# Substitutions in a minibinder against cytochrome c

The target was cytochrome c from Gammaproteobacteria.

Target sequence: MPYKSKILWIFCSLHWTAVSGSAENNGEQLFLENCAECHQVDGKGIPNIYPALAGNELVQASGEDVALVLIIGRGEMPSFDGAISSEEMASIINYVRNSFGNKGESITGKSIESLQ

Starting binder sequence: SELERLLKKLKKKVKKSKKIPKKAIKRFKQLEKRLPKLAAKMAAPAPSPHQEKHIRVQERMMKKQMKRLNEKLDRIINQ

Nothing was measured in the lab: every structure and outcome below is a computed prediction.

## Design 1: K23R

K23, in the binder's second helix, had no steady target contact. Arginine there left the prediction essentially unchanged. R23 lay against target Q116 and hydrogen bonded to its backbone, but a contact at the chain's end apparently added little. Lysine stayed.

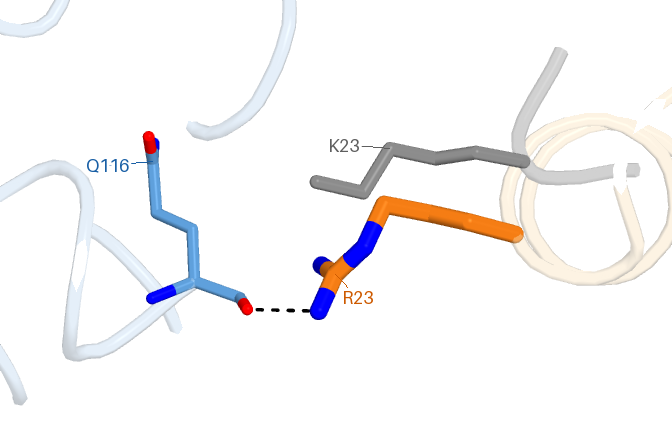
K23R near target Q116, with the old side chain in gray, the new one in orange and target residues in blue. These views use one predicted model apiece and draw its polar contacts as dashes; some don't hold up in repeat predictions, and the text doesn't count them.

## Design 2: H54I

H54, in the binder's third helix, rested against target Y50 and E76 and hydrogen bonded to E76. Isoleucine was predicted to improve binding, giving a new best design. I54 kept both packing partners without the hydrogen bond, while binder Q58 gained a bond to the E76 backbone. A nonpolar side chain may suit the tyrosine ring better than histidine did.

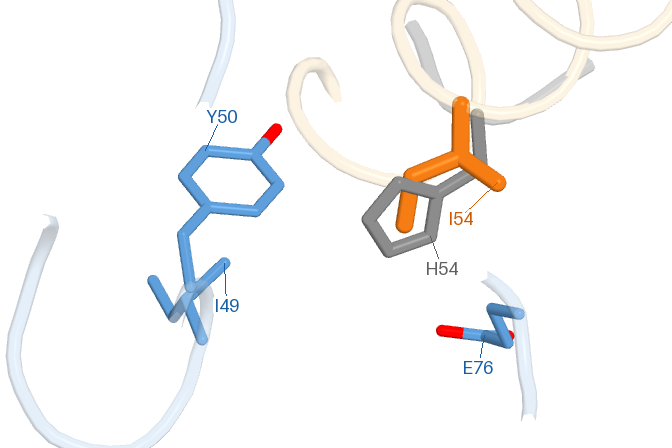
H54I with target I49, Y50 and E76.

## Design 3: R60K

Binder R60, in the third helix, formed a salt bridge with target E37. Lysine was predicted to be tolerated but brought no gain, so R60 remained. K60 lost the bridge and only grazed target E33, suggesting that this particular bridge was dispensable.

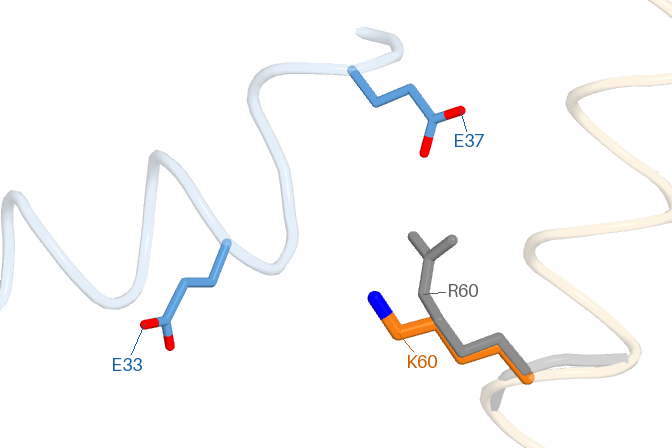
R60K with target E33 and E37.

## Design 4: K64N+Q65L+R68K

All three positions lay in the third helix and touched target A83. K64 also hydrogen bonded to target N34, Q65 bonded to the backbone of S79 and D81, and R68 paired with E88. The predicted effect was strongly negative, and the set was dropped. No reliable binding pose emerged. Leucine cannot make glutamine's side-chain hydrogen bonds, but the blame could not be assigned to one substitution.

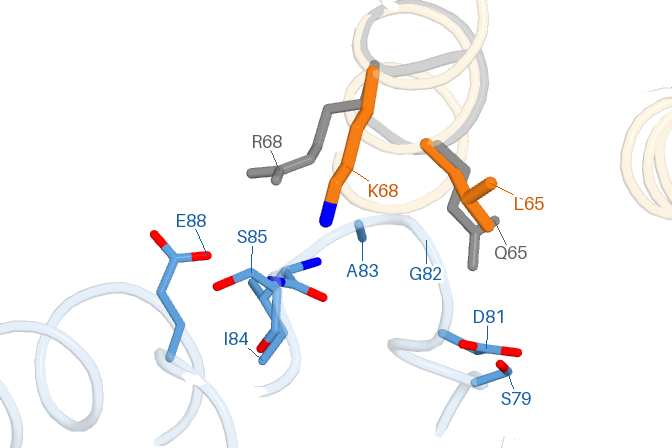
Q65L and R68K, overlaid on the earlier design's pose, with target S79, D81, A83 and E88.

## Design 5: I54E+R56K+R60E

Binder I54 sat against target Y50 and E76, while R56 and R60 formed salt bridges with target E37. This combination severely underperformed the best design so far in silico and was discarded. Its placement on the target was uncertain. Putting glutamates near E76 and E37 plausibly caused repulsion, though the individual effects were not separated.

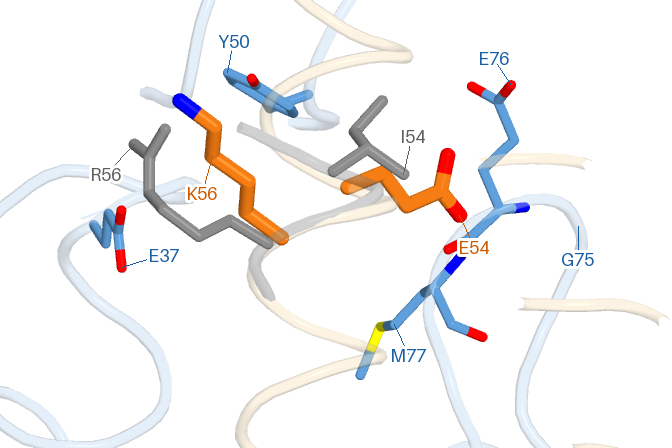
I54E and R56K, overlaid on the earlier design's pose, with target E37, Y50 and E76.

## Design 6: Q65E

Binder Q65 hydrogen bonded to the backbone of target S79 and D81 and lay against G82 and A83. Glutamate was expected to hurt and was not kept. E65 preserved the packing but lost the hydrogen bonds, and binder R68 lost its bridge to target E88. Glutamate has nearly glutamine's shape but lacks its amide donor, which this loop probably needs.

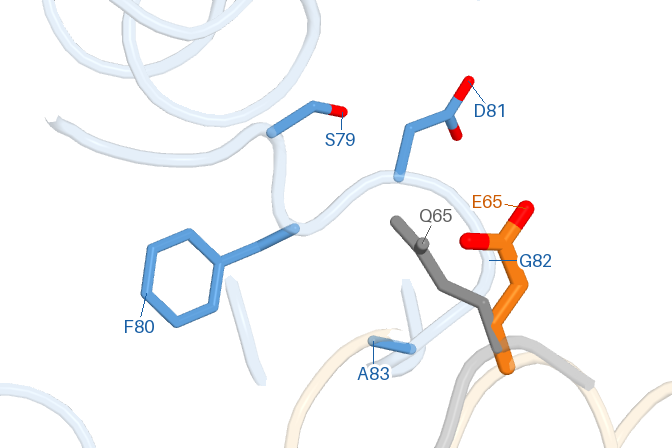
Q65E with the target loop from S79 to A83.

## Design 7: M61L+Q65M+R68L

Binder M61 touched target P78 and F80, Q65 held the loop backbone, and R68 contacted target A83 and E88. The trio was predicted to impair binding and was set aside. L61 kept methionine's partners, M65 lay against F80, G82 and A83, and L68 touched A83. Nonpolar packing apparently did not make up for the lost backbone bonds and salt bridge.

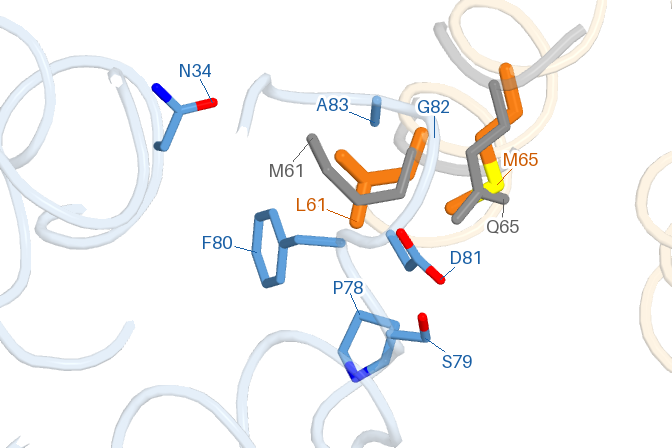
Q65M and M61L with target N34 and the loop from P78 to A83.

## Design 8: V57K

V57, midway along the third helix, rested on target P78. With lysine, the predicted effect was negative, so valine stayed. K57 still touched P78 and added a salt bridge to target E37 and a bond to the N34 backbone. However, binder H50, K53 and K64 each lost a hydrogen bond, suggesting that the larger side chain disturbed its neighbors.

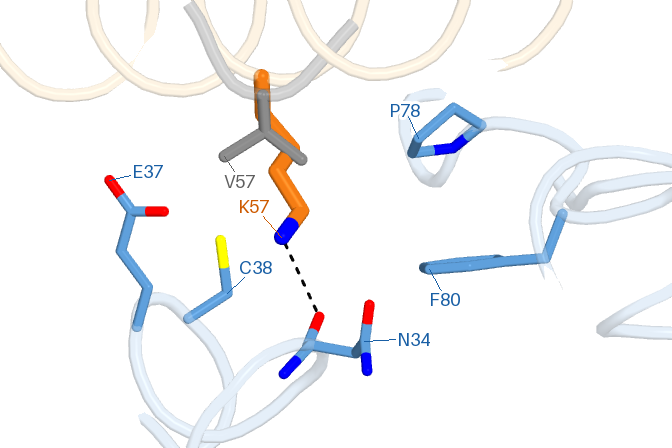
V57K with target N34, E37 and P78.

## Design 9: Q65D

Aspartate replaced binder Q65, the residue bonded to the backbone of target S79 and D81. It was predicted to be highly damaging and was rejected. The complex had no dependable pose. Like glutamate, aspartate lacks the amide donor and brings negative charge near D81, and its shorter reach may have compounded the problem.

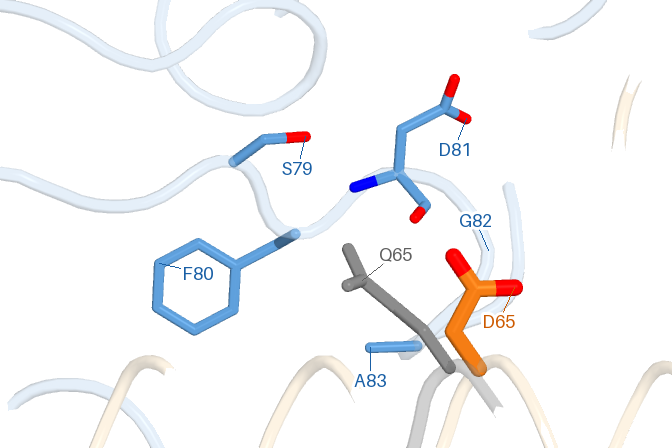
Q65D with the target loop from S79 to A83.

## Design 10: K26R

K26, in the second helix, made no lasting contact with the target. The arginine variant outperformed the best design so far in silico and replaced it. R26 only brushed target Q116, while binder K64 lost its bond to target N34 and Q65 its contact with G82. These contacts did not explain the gain.

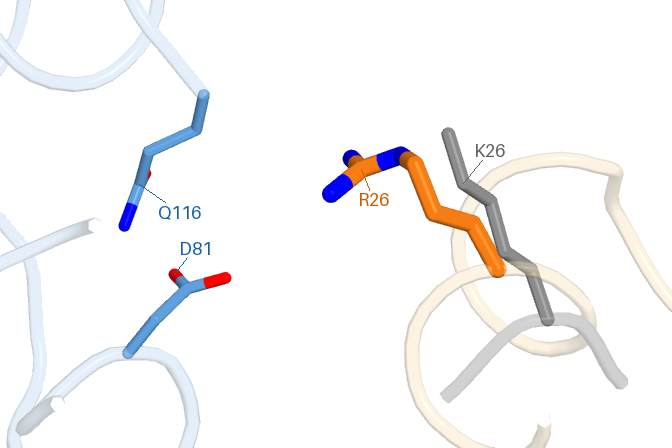
K26R with target D81 and Q116.

## Design 11: V57I

Isoleucine added a methyl group to binder V57, which sat against target P78. The substitution was expected to hurt badly and was not adopted. I57 touched target E37 instead of P78, and binder H50 lost its hold on target Y50. Together with V57K, this suggested little room for anything larger than valine.

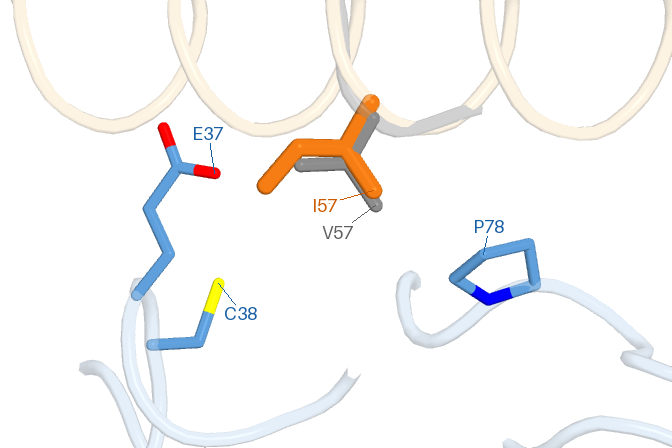
V57I with target E37, C38 and P78.

## Design 12: I25M

I25, in the second helix, had no persistent target contact. Methionine was predicted to be advantageous and was carried forward. M25 made no steady contact either, but binder R26 gained a salt bridge with target D81, and R27 settled against G82. The effect was probably indirect, perhaps through a shift in how the second helix sat.

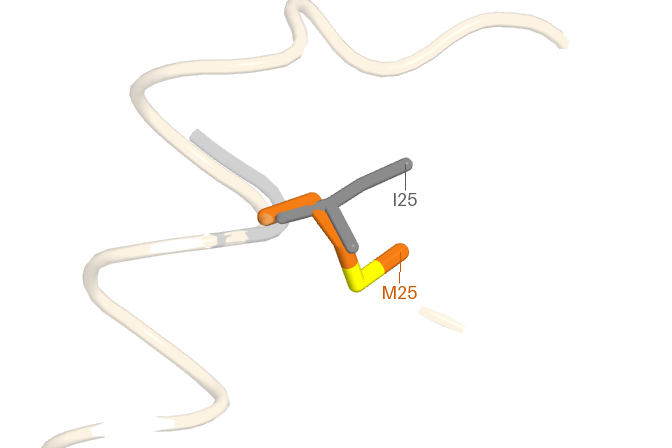
I25M, with no target residue close enough to be drawn.

## Design 13: K23R

In the best design so far, binder K23 only skimmed target Q116. Arginine was predicted to be neutral and was not retained. R23 formed a salt bridge with target E113 and a hydrogen bond to its backbone, but such peripheral contacts seemed to matter little.

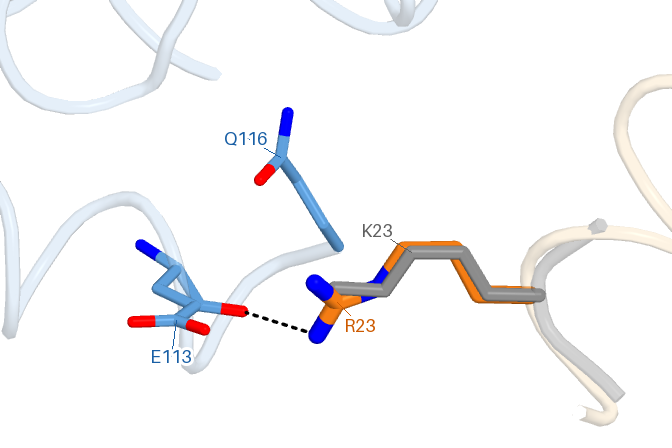
K23R with target E113 and Q116.

## Design 14: Q65A

Binder Q65 still bonded to the backbone of target S79 and D81 and touched A83. Trimming it to alanine was predicted to impair binding, so glutamine stayed. A65 lay against G82 and A83 without the hydrogen bonds, and binder M61 lost contact with target P78. Since alanine is uncharged, repulsion alone seemed unable to account for this position's sensitivity.

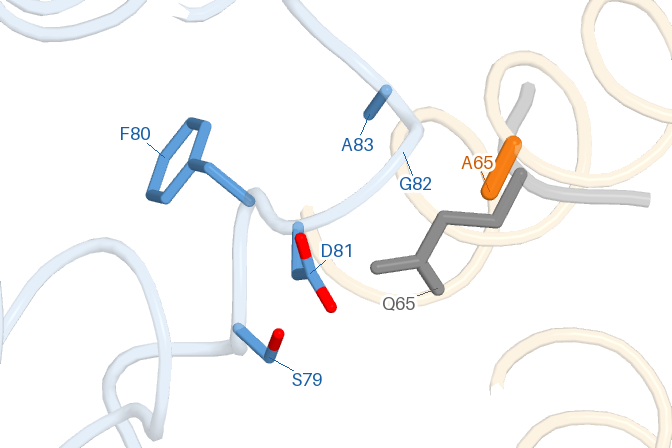
Q65A with the target loop from S79 to A83.

## Design 15: Q51R+K53R+K64R

Along the third helix, Q51 hydrogen bonded to target E76, K53 lay against E37 and bonded to its backbone, and K64 touched A83. The variant underperformed in silico and was dropped. R51 formed a salt bridge with E76, R53 bridged to E37 and bonded to target Y50, and R64 bonded to N34. These added polar contacts did not pay off, possibly because K53's backbone bond was lost.

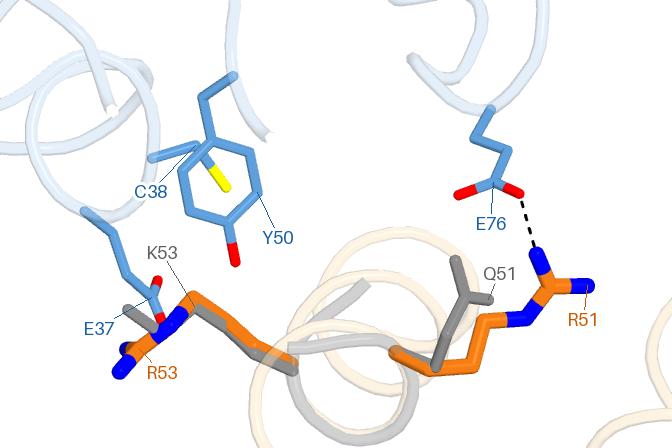
K53R and Q51R with target E37, C38, Y50 and E76.

## Design 16: K53R

This design changed only binder K53, which touched target E37 and bonded to its backbone. The predicted effect was negative, and lysine was kept. R53 rested against E37 and C38, but the backbone bond was again absent. Lysine's compact tip may fit that site better than arginine's broad one, which could also account for the preceding result.

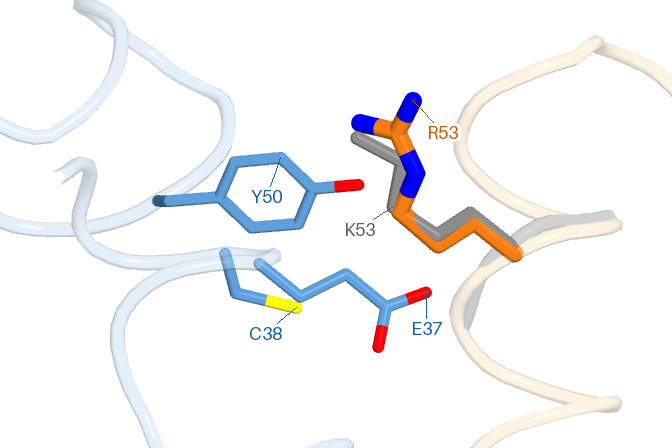
K53R with target E37, C38 and Y50.

## Design 17: K64H

Binder K64 lay against target A83. Histidine was predicted to be very damaging and was discarded. H64 made only glancing contact with G82 and A83. A long, flexible, positive side chain may suit this site better than a short ring, though the lost packing hardly explained so large a drop.

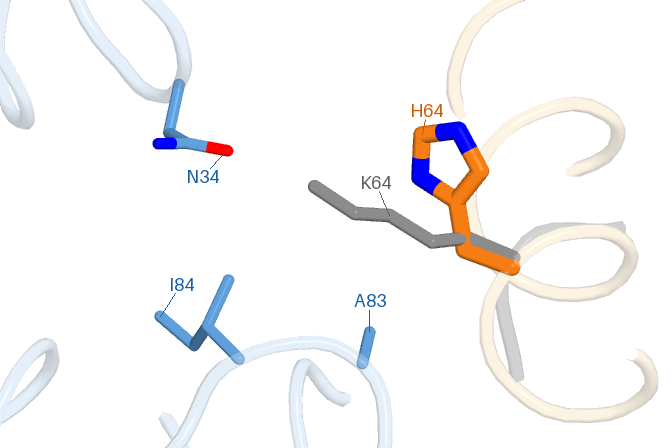
K64H with target N34, A83 and I84.

## Design 18: H50Y+M61I+K64R

Binder H50, at the start of the third helix, touched target I49 and Y50 and hydrogen bonded to the latter. M61 contacted target P78, F80 and A83, and K64 touched A83. Together the substitutions were expected to help, and all were carried forward. Binder Y50 reached target I46 as well as I49 and Y50, with a backbone hydrogen bond to that tyrosine. I61 touched only F80, and R64 stayed on A83. The larger ring may have covered the nonpolar patch better, but no substitution was tested alone.

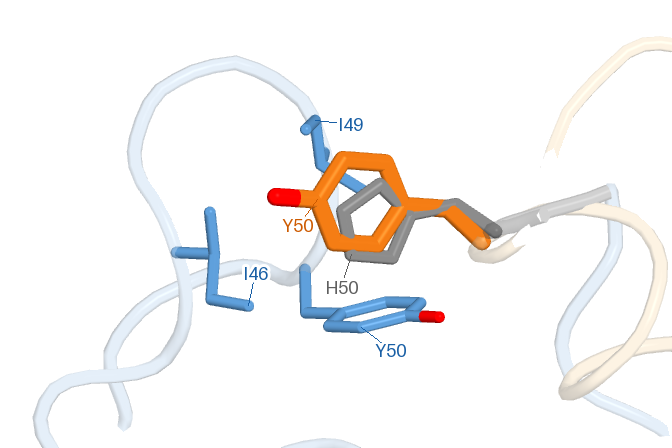
Binder H50Y with target I46, I49 and Y50.

## Design 19: K23R

Binder K23 again lay just within reach of target Q116. Arginine made no appreciable difference in silico, so lysine remained. R23 paired with target E113 and rested against Q116, further suggesting that contacts with this end of the target contributed little.

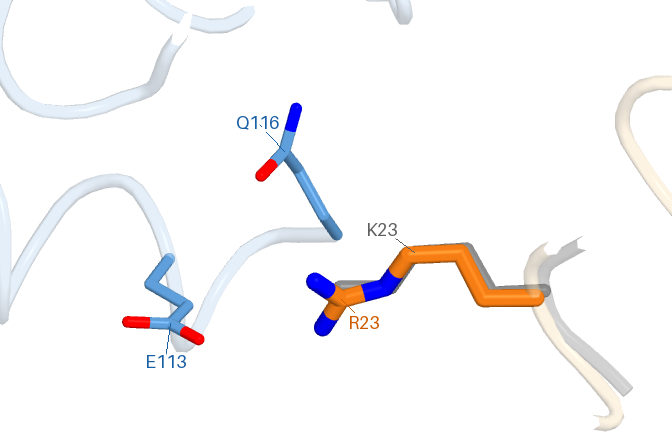
K23R with target E113 and Q116.

## The resulting binder

Design 18 was the best overall, carrying I25M+K26R+H50Y+H54I+M61I+K64R. It far outperformed the starting design in silico, and its interface was predicted with confidence.

Final binder sequence: SELERLLKKLKKKVKKSKKIPKKAMRRFKQLEKRLPKLAAKMAAPAPSPYQEKIIRVQERIMKRQMKRLNEKLDRIINQ

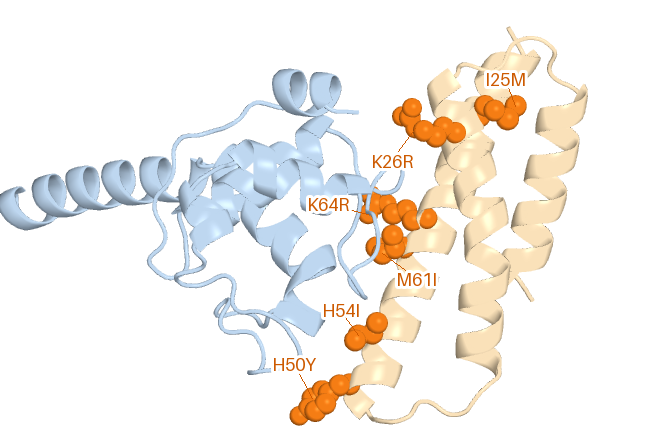
The final complex, with the target in pale blue, the binder in pale orange and side chains that differ from the start as orange spheres.

## What the predictions favor

The binder's third helix carried most of the modelled interface. The predictions favored nonpolar or aromatic side chains facing target I46, I49, Y50 and F80: isoleucine at binder position 54 and, supported only in combination, tyrosine at 50 and isoleucine at 61. Position 57 did best with the small valine.

Two polar side chains appeared especially important for bonding to the target backbone: glutamine at 65 for S79 and D81, and lysine at 53 for E37. Binder Q51 and Q58 added hydrogen bonds to target E76, and position 64 accepted lysine or arginine beside A83.

Positive residues complemented the target's acidic surface, with binder R27 facing D81, R56 and R60 facing E37, and R68 facing E88, although lysine served about as well at 60. In the second helix, M25 and R26 were favored despite little direct contact in the final model.

The predictions argued against acidic residues near the target's carboxylates, larger side chains at 57, arginine at 53, histidine at 64 and replacing Q65. Extra contacts alone were not enough: those from position 23 changed little, and others came at the expense of existing backbone hydrogen bonds.